Student: The target is a type II toxin-antitoxin system RelE/ParE family toxin from Sandaracinus.

Target sequence: MLRAKLTPRARGELTRITEWWRAERPSAPELVLDELEAALATLTTAPHLGVAYPRARPGTRRFLLTQTRFHVDYAVRGGDLIVLSIWSSLRRHGPRLG

Starting antibody Fv: VH: QVQLQESGPGLVKPSETLSLTCTVSGGSISNRNYAWGWIRQPPGKGLEWIGSIDHSGSTYYNPSLKSRVTISVDTSKNQFSLKMNSMTAADTAVYYCARLRIIKGLPTNKVLFSGIQYWGQGTLVTVSS VL: QSALTQPPSVSGAPGQRVAISCTGSSANIGAGLSVHWYQQLPRTAPKLLIYGSYFQASGVPDRFSGSQSGTSASLVITGLQPEDEADYFCQSWDSSLDAIVFGTGTKVTVL

In silico complex, binder last:
Amino acid sequence: MLRAKLTPRARGELTRITEWWRAERPSAPELVLDELEAALATLTTAPHLGVAYPRARPGTRRFLLTQTRFHVDYAVRGGDLIVLSIWSSLRRHGPRLG
Amino acid sequence: QVQLQESGPGLVKPSETLSLTCTVSGGSISNRNYAWGWIRQPPGKGLEWIGSIDHSGSTYYNPSLKSRVTISVDTSKNQFSLKMNSMTAADTAVYYCARLRIIKGLPTNKVLFSGIQYWGQGTLVTVSS
Amino acid sequence: QSALTQPPSVSGAPGQRVAISCTGSSANIGAGLSVHWYQQLPRTAPKLLIYGSYFQASGVPDRFSGSQSGTSASLVITGLQPEDEADYFCQSWDSSLDAIVFGTGTKVTVL
């Protein structure tokens, strides 16, 4: 089982996303955090479940939070699962990870 | 924000039934993302989950206590309750009510509760011998 | 036998780093199930510090961090402060017990 870590970028994105979500979806204000928690529990034991996204860096994968429609971009480095970015799937292009 | 307050007797005789109520304010007990639960802590000891109830009325009980425990909800009062039968001295504890987040969609279909952000202040229940 | 075992106590001087382990099994932490951490001051309700193994709860100082690996989880306090003196509990789900389980508790002493 891998150890999950968030980059400073991903942590900052998560803060802004959760603040935005809480304001816009008051009936389920924690849903992004809940989906991310479940996603990390899944990915740390089965890291290949995300879609390979090699255009950024070798080994980068992308996982969709199906209810909130946010993407989680991550990579495996050593014994760590590194969350690189969290972003809305409604954007036309993903963030630059390079 | 969300606040929870326990109410009920602080003293229960051995073999009798404990009855506690938790009043929820600042949020709806009917929200489908939350469950409402009871946790206890004997003085100077650790925490023990008793059980939870979700928006649909489904109950989840600690199997070690399940035969003695009933949790129910009263949506009209925004309250949920604990009844625990056959109390003994070993049941003396601080009883907390709490709001739990339900995580669904896991491959195993197992119930997963996220971190407990909101706790009541706790109420000491003493079982006299 | 507790499903989650913690050291009974740890200590450190102000400014130091302390770590609290939470040792579980394949039925809980080892299955990838989340670990939550609570701080409890005397005669108060527990306060959520870390949820989902990694995420700081609202208002929690950055010096608190959590991680999970194998069958264990860890809470790390860097830059230890006198107000950090408290009891700390981990919590997870246990699929063999079919229950929420809490750790045995760790008293942090600031020297």
């Amino acid at each position: 089982m891998l150890r999950a870590k968030l980059t400073p970028r991903a942590r900052g994105e998560l803060t802004r996303i959760t603040e935005w979500w809480r304001a816009e979806r008051p009936s389920a204000p924690e849903l992004v955090l809940d989906e991310l928690e479940a996603a990390l529990a899944t990915l740390t034991t089965a890291p290949h479940l995300g879609v390979a996204y090699p255009r950024a860096r070798p080994g980068t994968r992308r996982f969709l939070l199906t209810q909130t429609r946010f993407h989680v971009d991550y990579a495996v480095r050593g014994g760590d699962l590194i969350v690189l970015s969290i972003w809305s799937s409604l954007r036309r292009h993903g963030p630059r990870l390079g | 924000q969300v606040q929870l307050q326990e109410s009920g007797p602080g003293l229960v005789k051995p073999s009798e039934t404990l009855s506690l109520t938790c009043t929820v304010s600042g949020g709806s007990i009917s929200n489908r993302n939350y469950a409402w639960g009871w946790i206890r802590q004997p003085p100077g000891k650790g925490l023990e989950w008793i059980g939870s109830i979700d928006h649909s009325g489904s109950t989840y009980y600690n199997p070690s206590l399940k035969s003695r425990v009933t949790i129910s909800v009263d949506t009209s009062k925004n309250q949920f309750s604990l009844k625990m039968n056959s109390m003994t001295a070993a049941d003396t504890a601080v009883y907390y009510c709490a709001r739990l987040r339900i995580i669904k969609g896991l491959p195993t279909n197992k119930v997963l509760f996220s971190g407990i952000q909101y706790w009541g202040q706790g109420t000491l229940v003493t079982v006299s011998s | 036998q507790s499903a989650l075992t913690q050291p009974p106590s740890v200590s450190g001087a102000p400014g130091q780093r302390v770590a609290i382990s939470c040792t579980g099994s394949s039925a809980n932490i080892g299955a990838g199930l989340s670990v939550h951490w609570y701080q409890q001051l005397p005669r108060t309700a527990p306060k959520l510090l870390i949820y989902g193994s990694y995420f700081q709860a609202s208002g929690v100082p950055d010096r608190f961090s959590g991680s999970q690996s194998g069958t264990s989880a860890s809470l790390v306090i860097t830059g230890l402060q006198p107000e950090d003196e408290a009891d700390y509990f981990c919590q997870s789900w246990d699929s063999s017990l079919d229950a929420i389980v809490f750790g045995t508790g760790t008293k942090v002493t600031v020297l």

Tutor: Every structure and outcome here is a computed prediction, untested by experiment.

Student: I number each chain sequentially and mark binder residues heavy or light; the rest are the target's. The first round is heavy Y34D + heavy S114R + light Y54A + light F55Y. The old residues hydrogen-bond to E30, E37 and the A4 backbone, respectively, while light F55 lies against L6, L14, L36, E37 and L40. Would this help or hurt the interaction?

Tutor: It is predicted to hurt, and no reliable pose emerges. Disturbing several hydrogen bonds and a largely hydrophobic contact together may be too much. We keep the starting design.

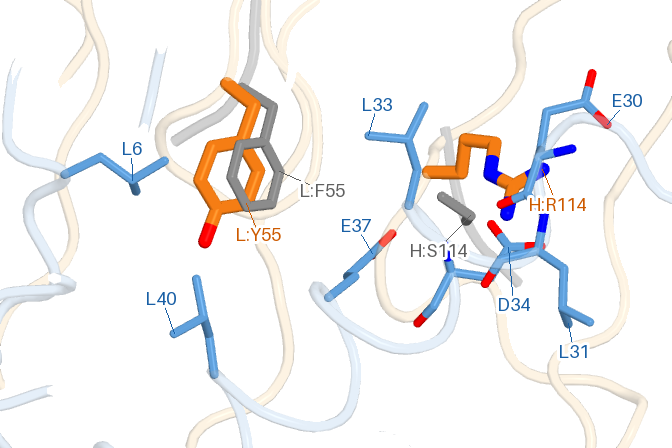
Light F55Y and heavy S114R on the earlier pose near L6, E37 and L40, with old side chains gray, new ones orange and target residues blue. Throughout, dashed lines are the polar contacts of just the one model drawn; some don't hold up in repeat predictions, and the text doesn't count them.

Student: In CDR-H3, heavy L106 rests on A38 and heavy P107 grazes T42. Weaker or stronger with heavy L106V + heavy P107L?

Tutor: Weaker, by prediction, with no trustworthy placement. Shortening one side chain and removing its neighbor's rigid proline might unsettle the loop.

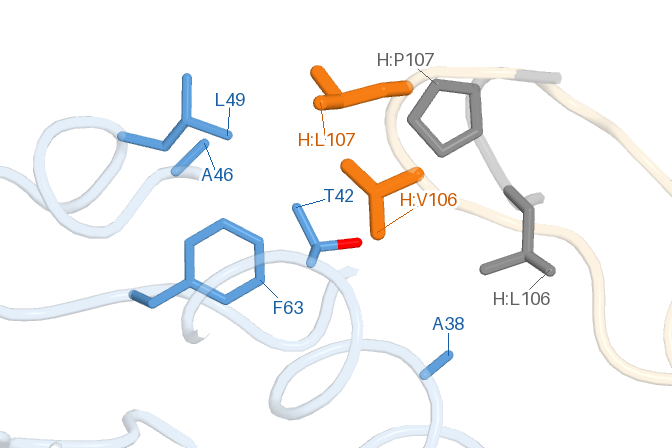
Heavy L106V and heavy P107L near A38, T42, L49 and F63.

Student: Does heavy L106V + light L33N compromise recognition? The first touches A38, and the second has no lasting contact.

Tutor: Yes, predicted recognition suffers, and the pose is again uncertain. Both failed pairs share the valine, which may reach too little surface in this setting, but it never appears alone.

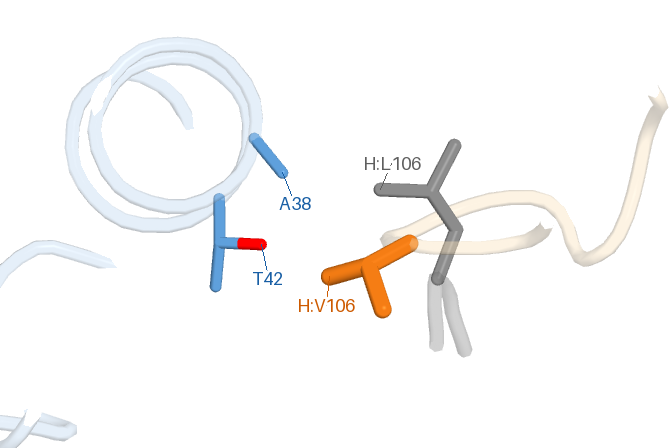
Heavy L106V beside A38 and T42.

Student: Would heavy I102V + heavy P107L + heavy L112I + heavy Q117D help or hurt? Heavy I102 brushes D34, heavy P107 brushes T42, and the others make no consistent contact.

Tutor: It helps in the prediction, making this the best design so far. Heavy L107 settles against T42 and L49, and heavy L106 adds T42 and F63. The other three new residues have no stable contacts. Wider hydrophobic coverage is a plausible reason, though no mutation is isolated.

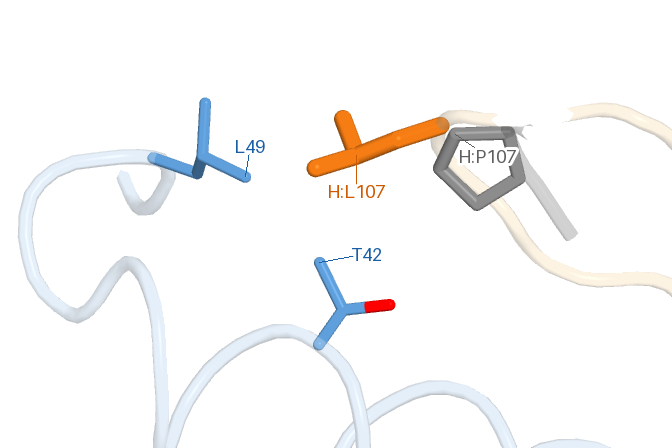
Heavy P107L beside T42 and L49.

Student: Heavy N33, in CDR-H1, now skims S27, A28 and L31. Light Y54, in CDR-L2, bonds to the A4 backbone and leans on A4 and L40. Weaker or stronger with heavy N33Y + light Y54I?

Tutor: Much stronger, as modelled, and both are carried forward. Heavy Y33 lies against A28 and L31, while light I54 gives up the hydrogen bond and contacts A4 and L6. Both spots are nonpolar, so a broad ring and an aliphatic side chain probably suit them.

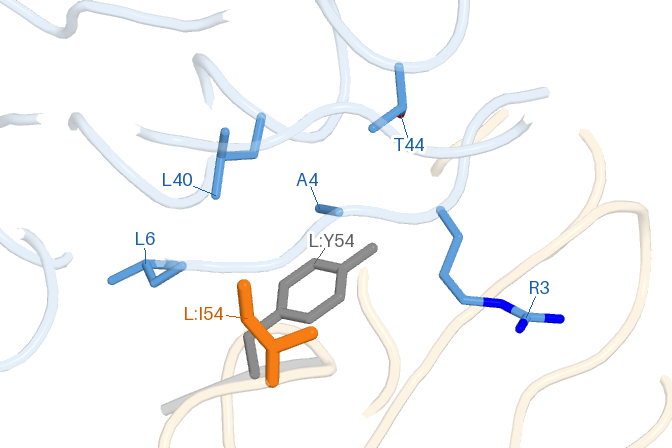
Light Y54I near A4, L6 and L40.

Student: Does light G52Y + light I54W compromise recognition? The glycine just reaches E37, and the isoleucine sits on A4 and L6.

Tutor: Yes, severely in the prediction, leaving no dependable pose. Two large rings may crowd CDR-L2, and the loop may need glycine's flexibility.

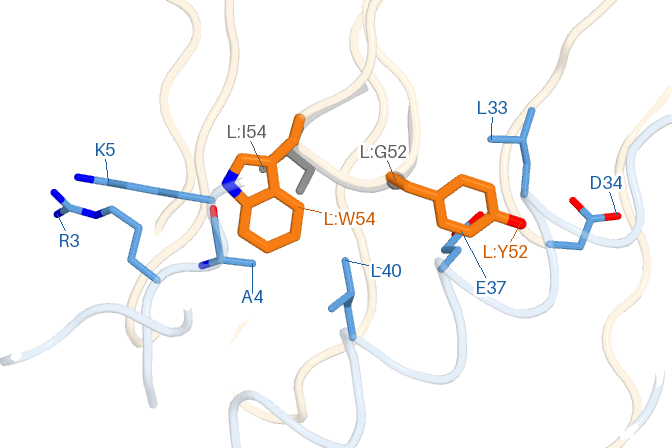
Light I54W and light G52Y on the earlier pose near A4, E37 and L40.

Student: Heavy I103 presses against D34 and E37, and heavy S114 hydrogen-bonds to E37. Would heavy I103T + heavy S114A help or hurt?

Tutor: It is expected to hurt badly. The threonine only grazes D34 and A38, and alanine has no hydroxyl to offer E37. Light F55 picks up contact with E37, but apparently cannot make up for the looser hold on this helix.

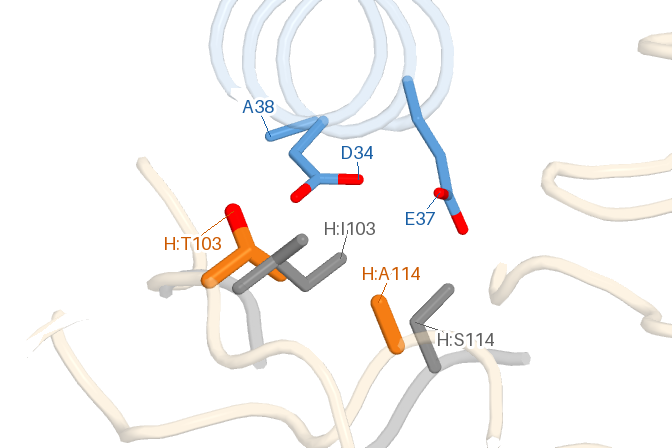
Heavy I103T and heavy S114A beside D34, E37 and A38.

Student: Weaker or stronger with heavy K104Y + light H36N? The old residues lightly touch A38 and E37, respectively.

Tutor: Predicted binding is weaker. The contacts remain just as faint, so they don't explain it. Losing a positive charge near an acidic helix is one possibility.

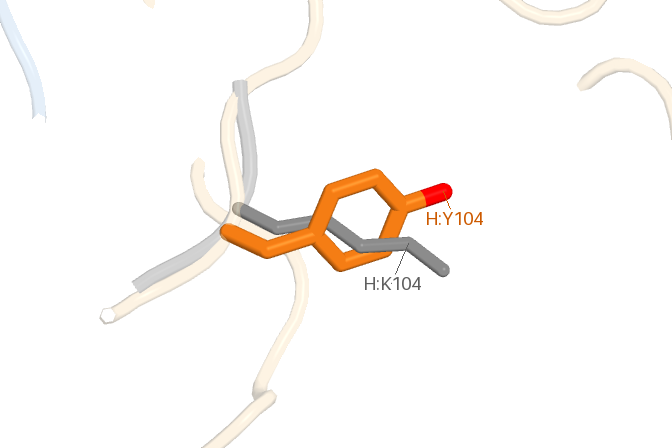
Heavy K104Y, with no target residue close enough to draw.

Student: Does heavy V102I + heavy G115A + heavy D117Q + light I54Y compromise recognition? Heavy V102 skims D34, the next two have no regular contact, and light I54 meets A4 and L6.

Tutor: No, predicted recognition is about the same. Light Y54 regains its bond to the A4 backbone but loses L6. Heavy Q117 and heavy Y34 hydrogen-bond to E30, and heavy R99 forms a salt bridge with it. Extra polar bonds may only repay the cost of displacing water. The best design so far stands.

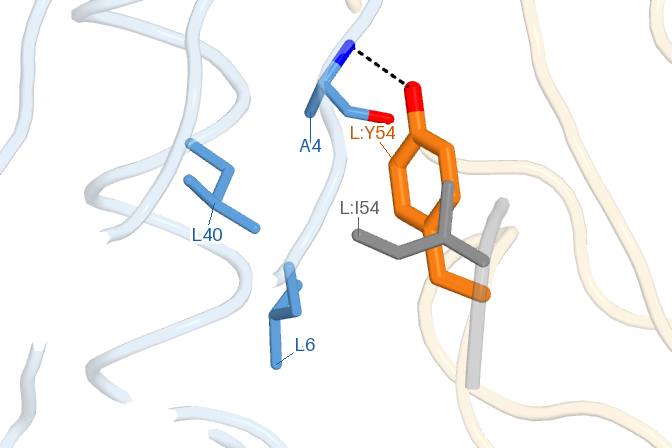
Light I54Y near A4, L6 and L40.

Student: Would heavy K104R + light I54L help or hurt? The lysine brushes A38, and the isoleucine is still on A4 and L6.

Tutor: It is computed to help, and we keep both. Light L54 retains A4 and makes a backbone hydrogen bond with R11, while heavy R104 only brushes A38. Leucine may seat the loop better, or arginine may better complement the nearby acids.

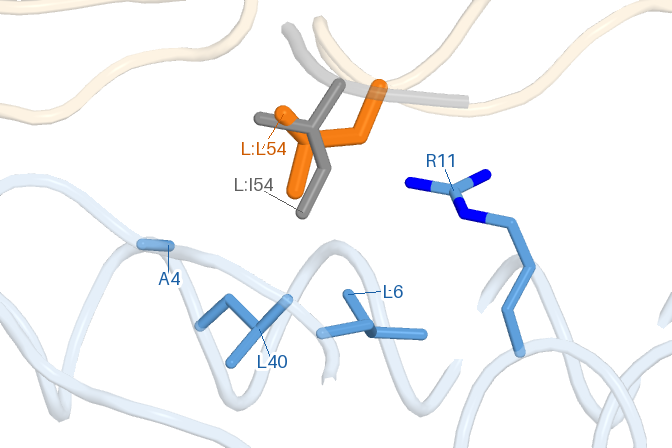
Light I54L near A4, L6, R11 and L40.

Student: Heavy R101 lies along E30 and D34 and salt-bridges to D34. Light L54 has those A4 and R11 contacts. Weaker or stronger with heavy R101K + light L54Y?

Tutor: Far weaker, the prediction says. Lysine keeps the salt bridge and E30 but loses the packing against D34. Tyrosine bonds to the A4 backbone instead of R11, and light F55 trades L6 for E37, while light Q68 gains M1. Tyrosine was tolerated earlier, so I suspect the loss of arginine's broad, flat tip, though either could contribute.

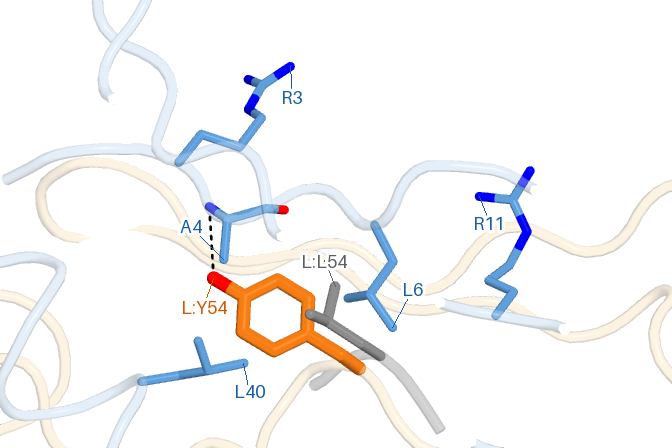
Light L54Y near A4, L6 and R11.

Student: Does heavy Y34L + heavy R104D compromise recognition? The tyrosine skims S27, A28 and P29, and the arginine skims A38.

Tutor: Yes, predicted recognition falls sharply, with no convincing pose. Aspartate could be repelled by D34 and E37, and the tyrosine may support the binder's own loops.

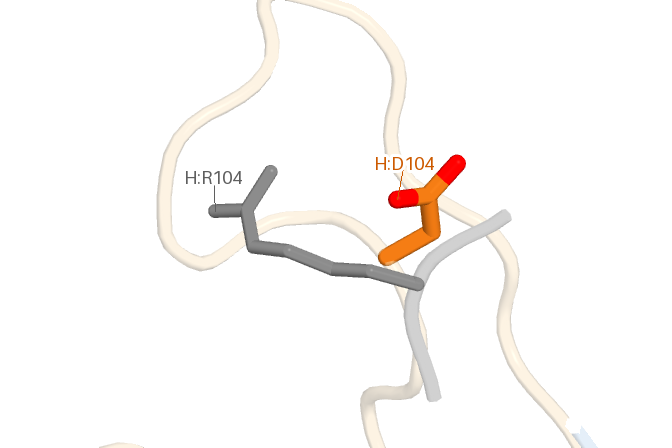
Heavy R104D on the earlier pose, with no target residue close enough to draw.

Student: Light G52 grazes E37, and light F55 nestles among L6, L14 and L36. Would light G52S + light F55Y help or hurt?

Tutor: It hurts greatly in the prediction, and the binder lands differently. Light S52 bonds to E19, while light Y55 contacts R16 and R96 and bonds to the R96 backbone. A hydroxyl is probably unwelcome in the original leucine cluster, though replacing glycine could also matter.

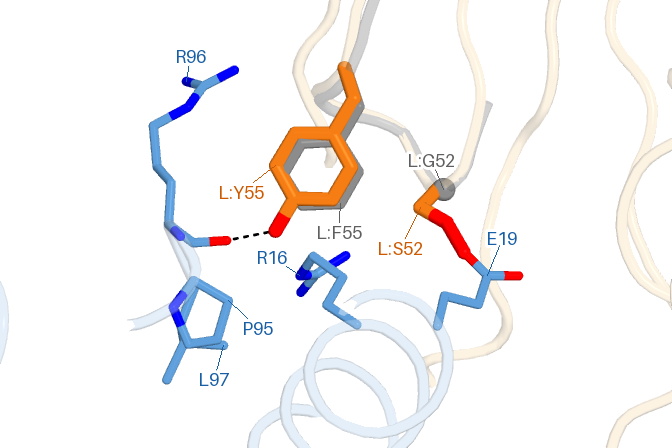
Light F55Y and light G52S near R16, E19 and R96, with the old binder laid onto the new pose.

Student: Heavy L106 now covers A38, A39, T42 and F63, and light S53 has no lasting contact. Weaker or stronger with heavy L106V + light S53T?

Tutor: Stronger by prediction, giving a new best design so far. Valine keeps all but A39, and threonine makes no stable contact, so the contacts don't explain the gain. This valine appeared in two failed pairs, which suggests its effect depends on the surrounding sequence.

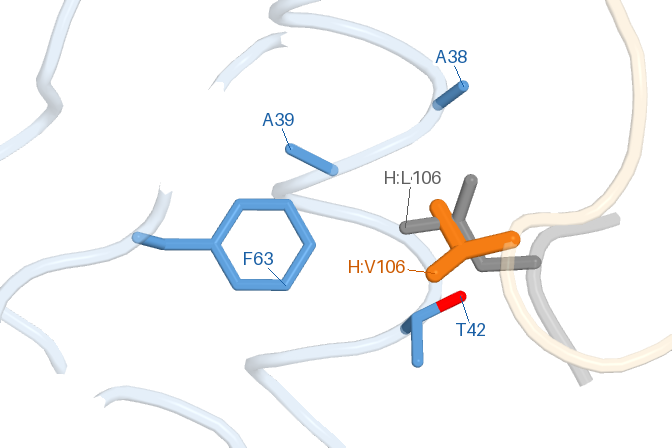
Heavy L106V near A38, A39, T42 and F63.

Student: Does heavy L107I + light S34N compromise recognition? The leucine rests on T42 and L49, and the serine sits against E37, hydrogen-bonding to it.

Tutor: Yes, the predicted loss is large. Isoleucine keeps both contacts and light L33 gains L40, but asparagine hardly reaches E37. That lost bond is the likelier cause, since a longer amide need not reproduce a small hydroxyl's geometry.

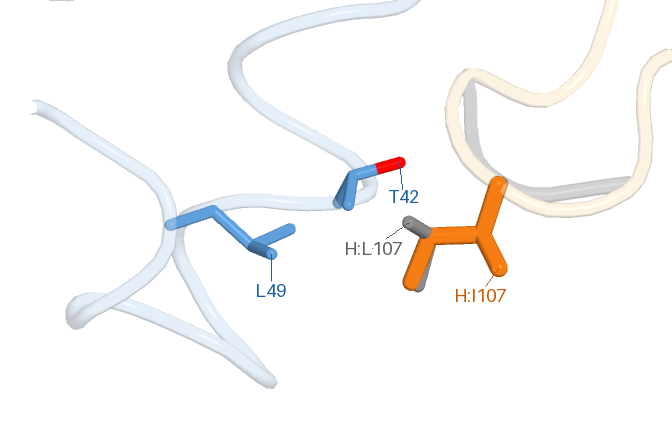
Heavy L107I beside T42 and L49.

Student: Would heavy Y34D + heavy R101K help or hurt? The tyrosine brushes S27 and P29, and the arginine spans E30 and D34 with its salt bridge.

Tutor: It is predicted to hurt badly. Aspartate has no steady contact, and lysine keeps E30 but loses D34. Light Y51 gains hydrogen bonds to D34 and E37, yet these seem not to offset a broken salt bridge and an added acid near acidic residues.

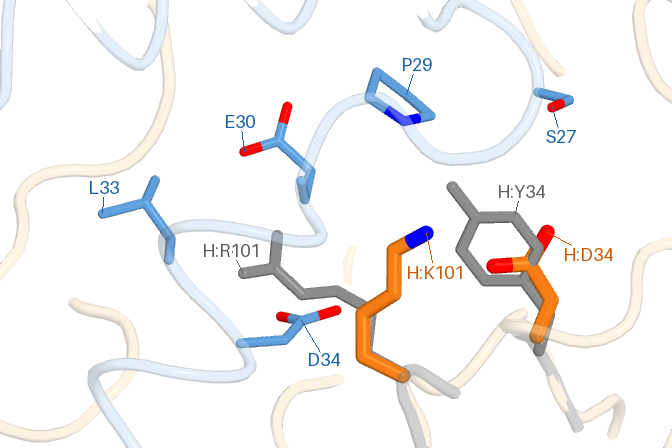
Heavy R101K and heavy Y34D near S27, P29, E30 and D34.

Student: Which design is best overall?

Tutor: The one from the round with heavy L106V + light S53T. It also carries heavy N33Y + I102V + K104R + P107L + L112I + Q117D and light Y54L. It is predicted to bind far better than the start, with a confidently modelled interface.

Final sequence: VH: QVQLQESGPGLVKPSETLSLTCTVSGGSISNRYYAWGWIRQPPGKGLEWIGSIDHSGSTYYNPSLKSRVTISVDTSKNQFSLKMNSMTAADTAVYYCARLRVIRGVLTNKVIFSGIDYWGQGTLVTVSS VL: QSALTQPPSVSGAPGQRVAISCTGSSANIGAGLSVHWYQQLPRTAPKLLIYGTLFQASGVPDRFSGSQSGTSASLVITGLQPEDEADYFCQSWDSSLDAIVFGTGTKVTVL

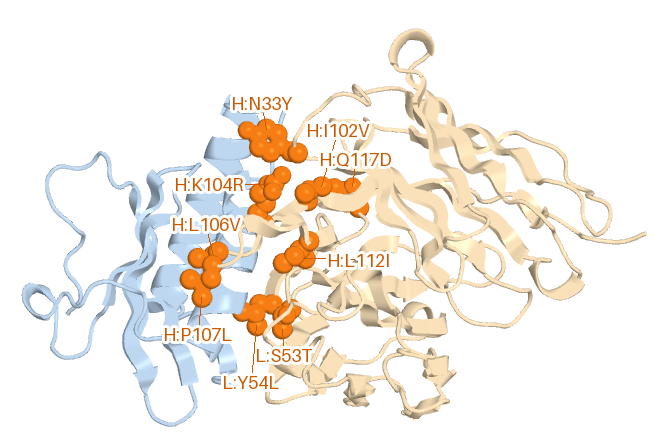
The final complex, with the target pale blue, the binder pale orange and side chains that differ from the start as orange spheres.

Student: What does this target want from a binder?

Tutor: The predictions favor polar partners for its acidic residues, flanked by hydrophobic packing. That means arginine at heavy 101 for E30 and D34, serines at heavy 114 and light 34 for E37, and isoleucine at heavy 103 along that helix. Heavy 104 does best with a positive charge.

Around these, they favor tyrosine at heavy 33 over A28 and L31, and aliphatic residues at heavy 106 and 107 over A38, T42, L49 and F63. They also favor leucine at light 54 beside A4, and phenylalanine at light 55 among L6, L14, L33 and L36.

They disfavor acids at heavy 34 or 104, lysine at heavy 101, replacing the E37-binding serines or light G52, and tryptophan at light 54 or tyrosine at light 55. Since the mutations always came in groups, each single-position preference remains an inference.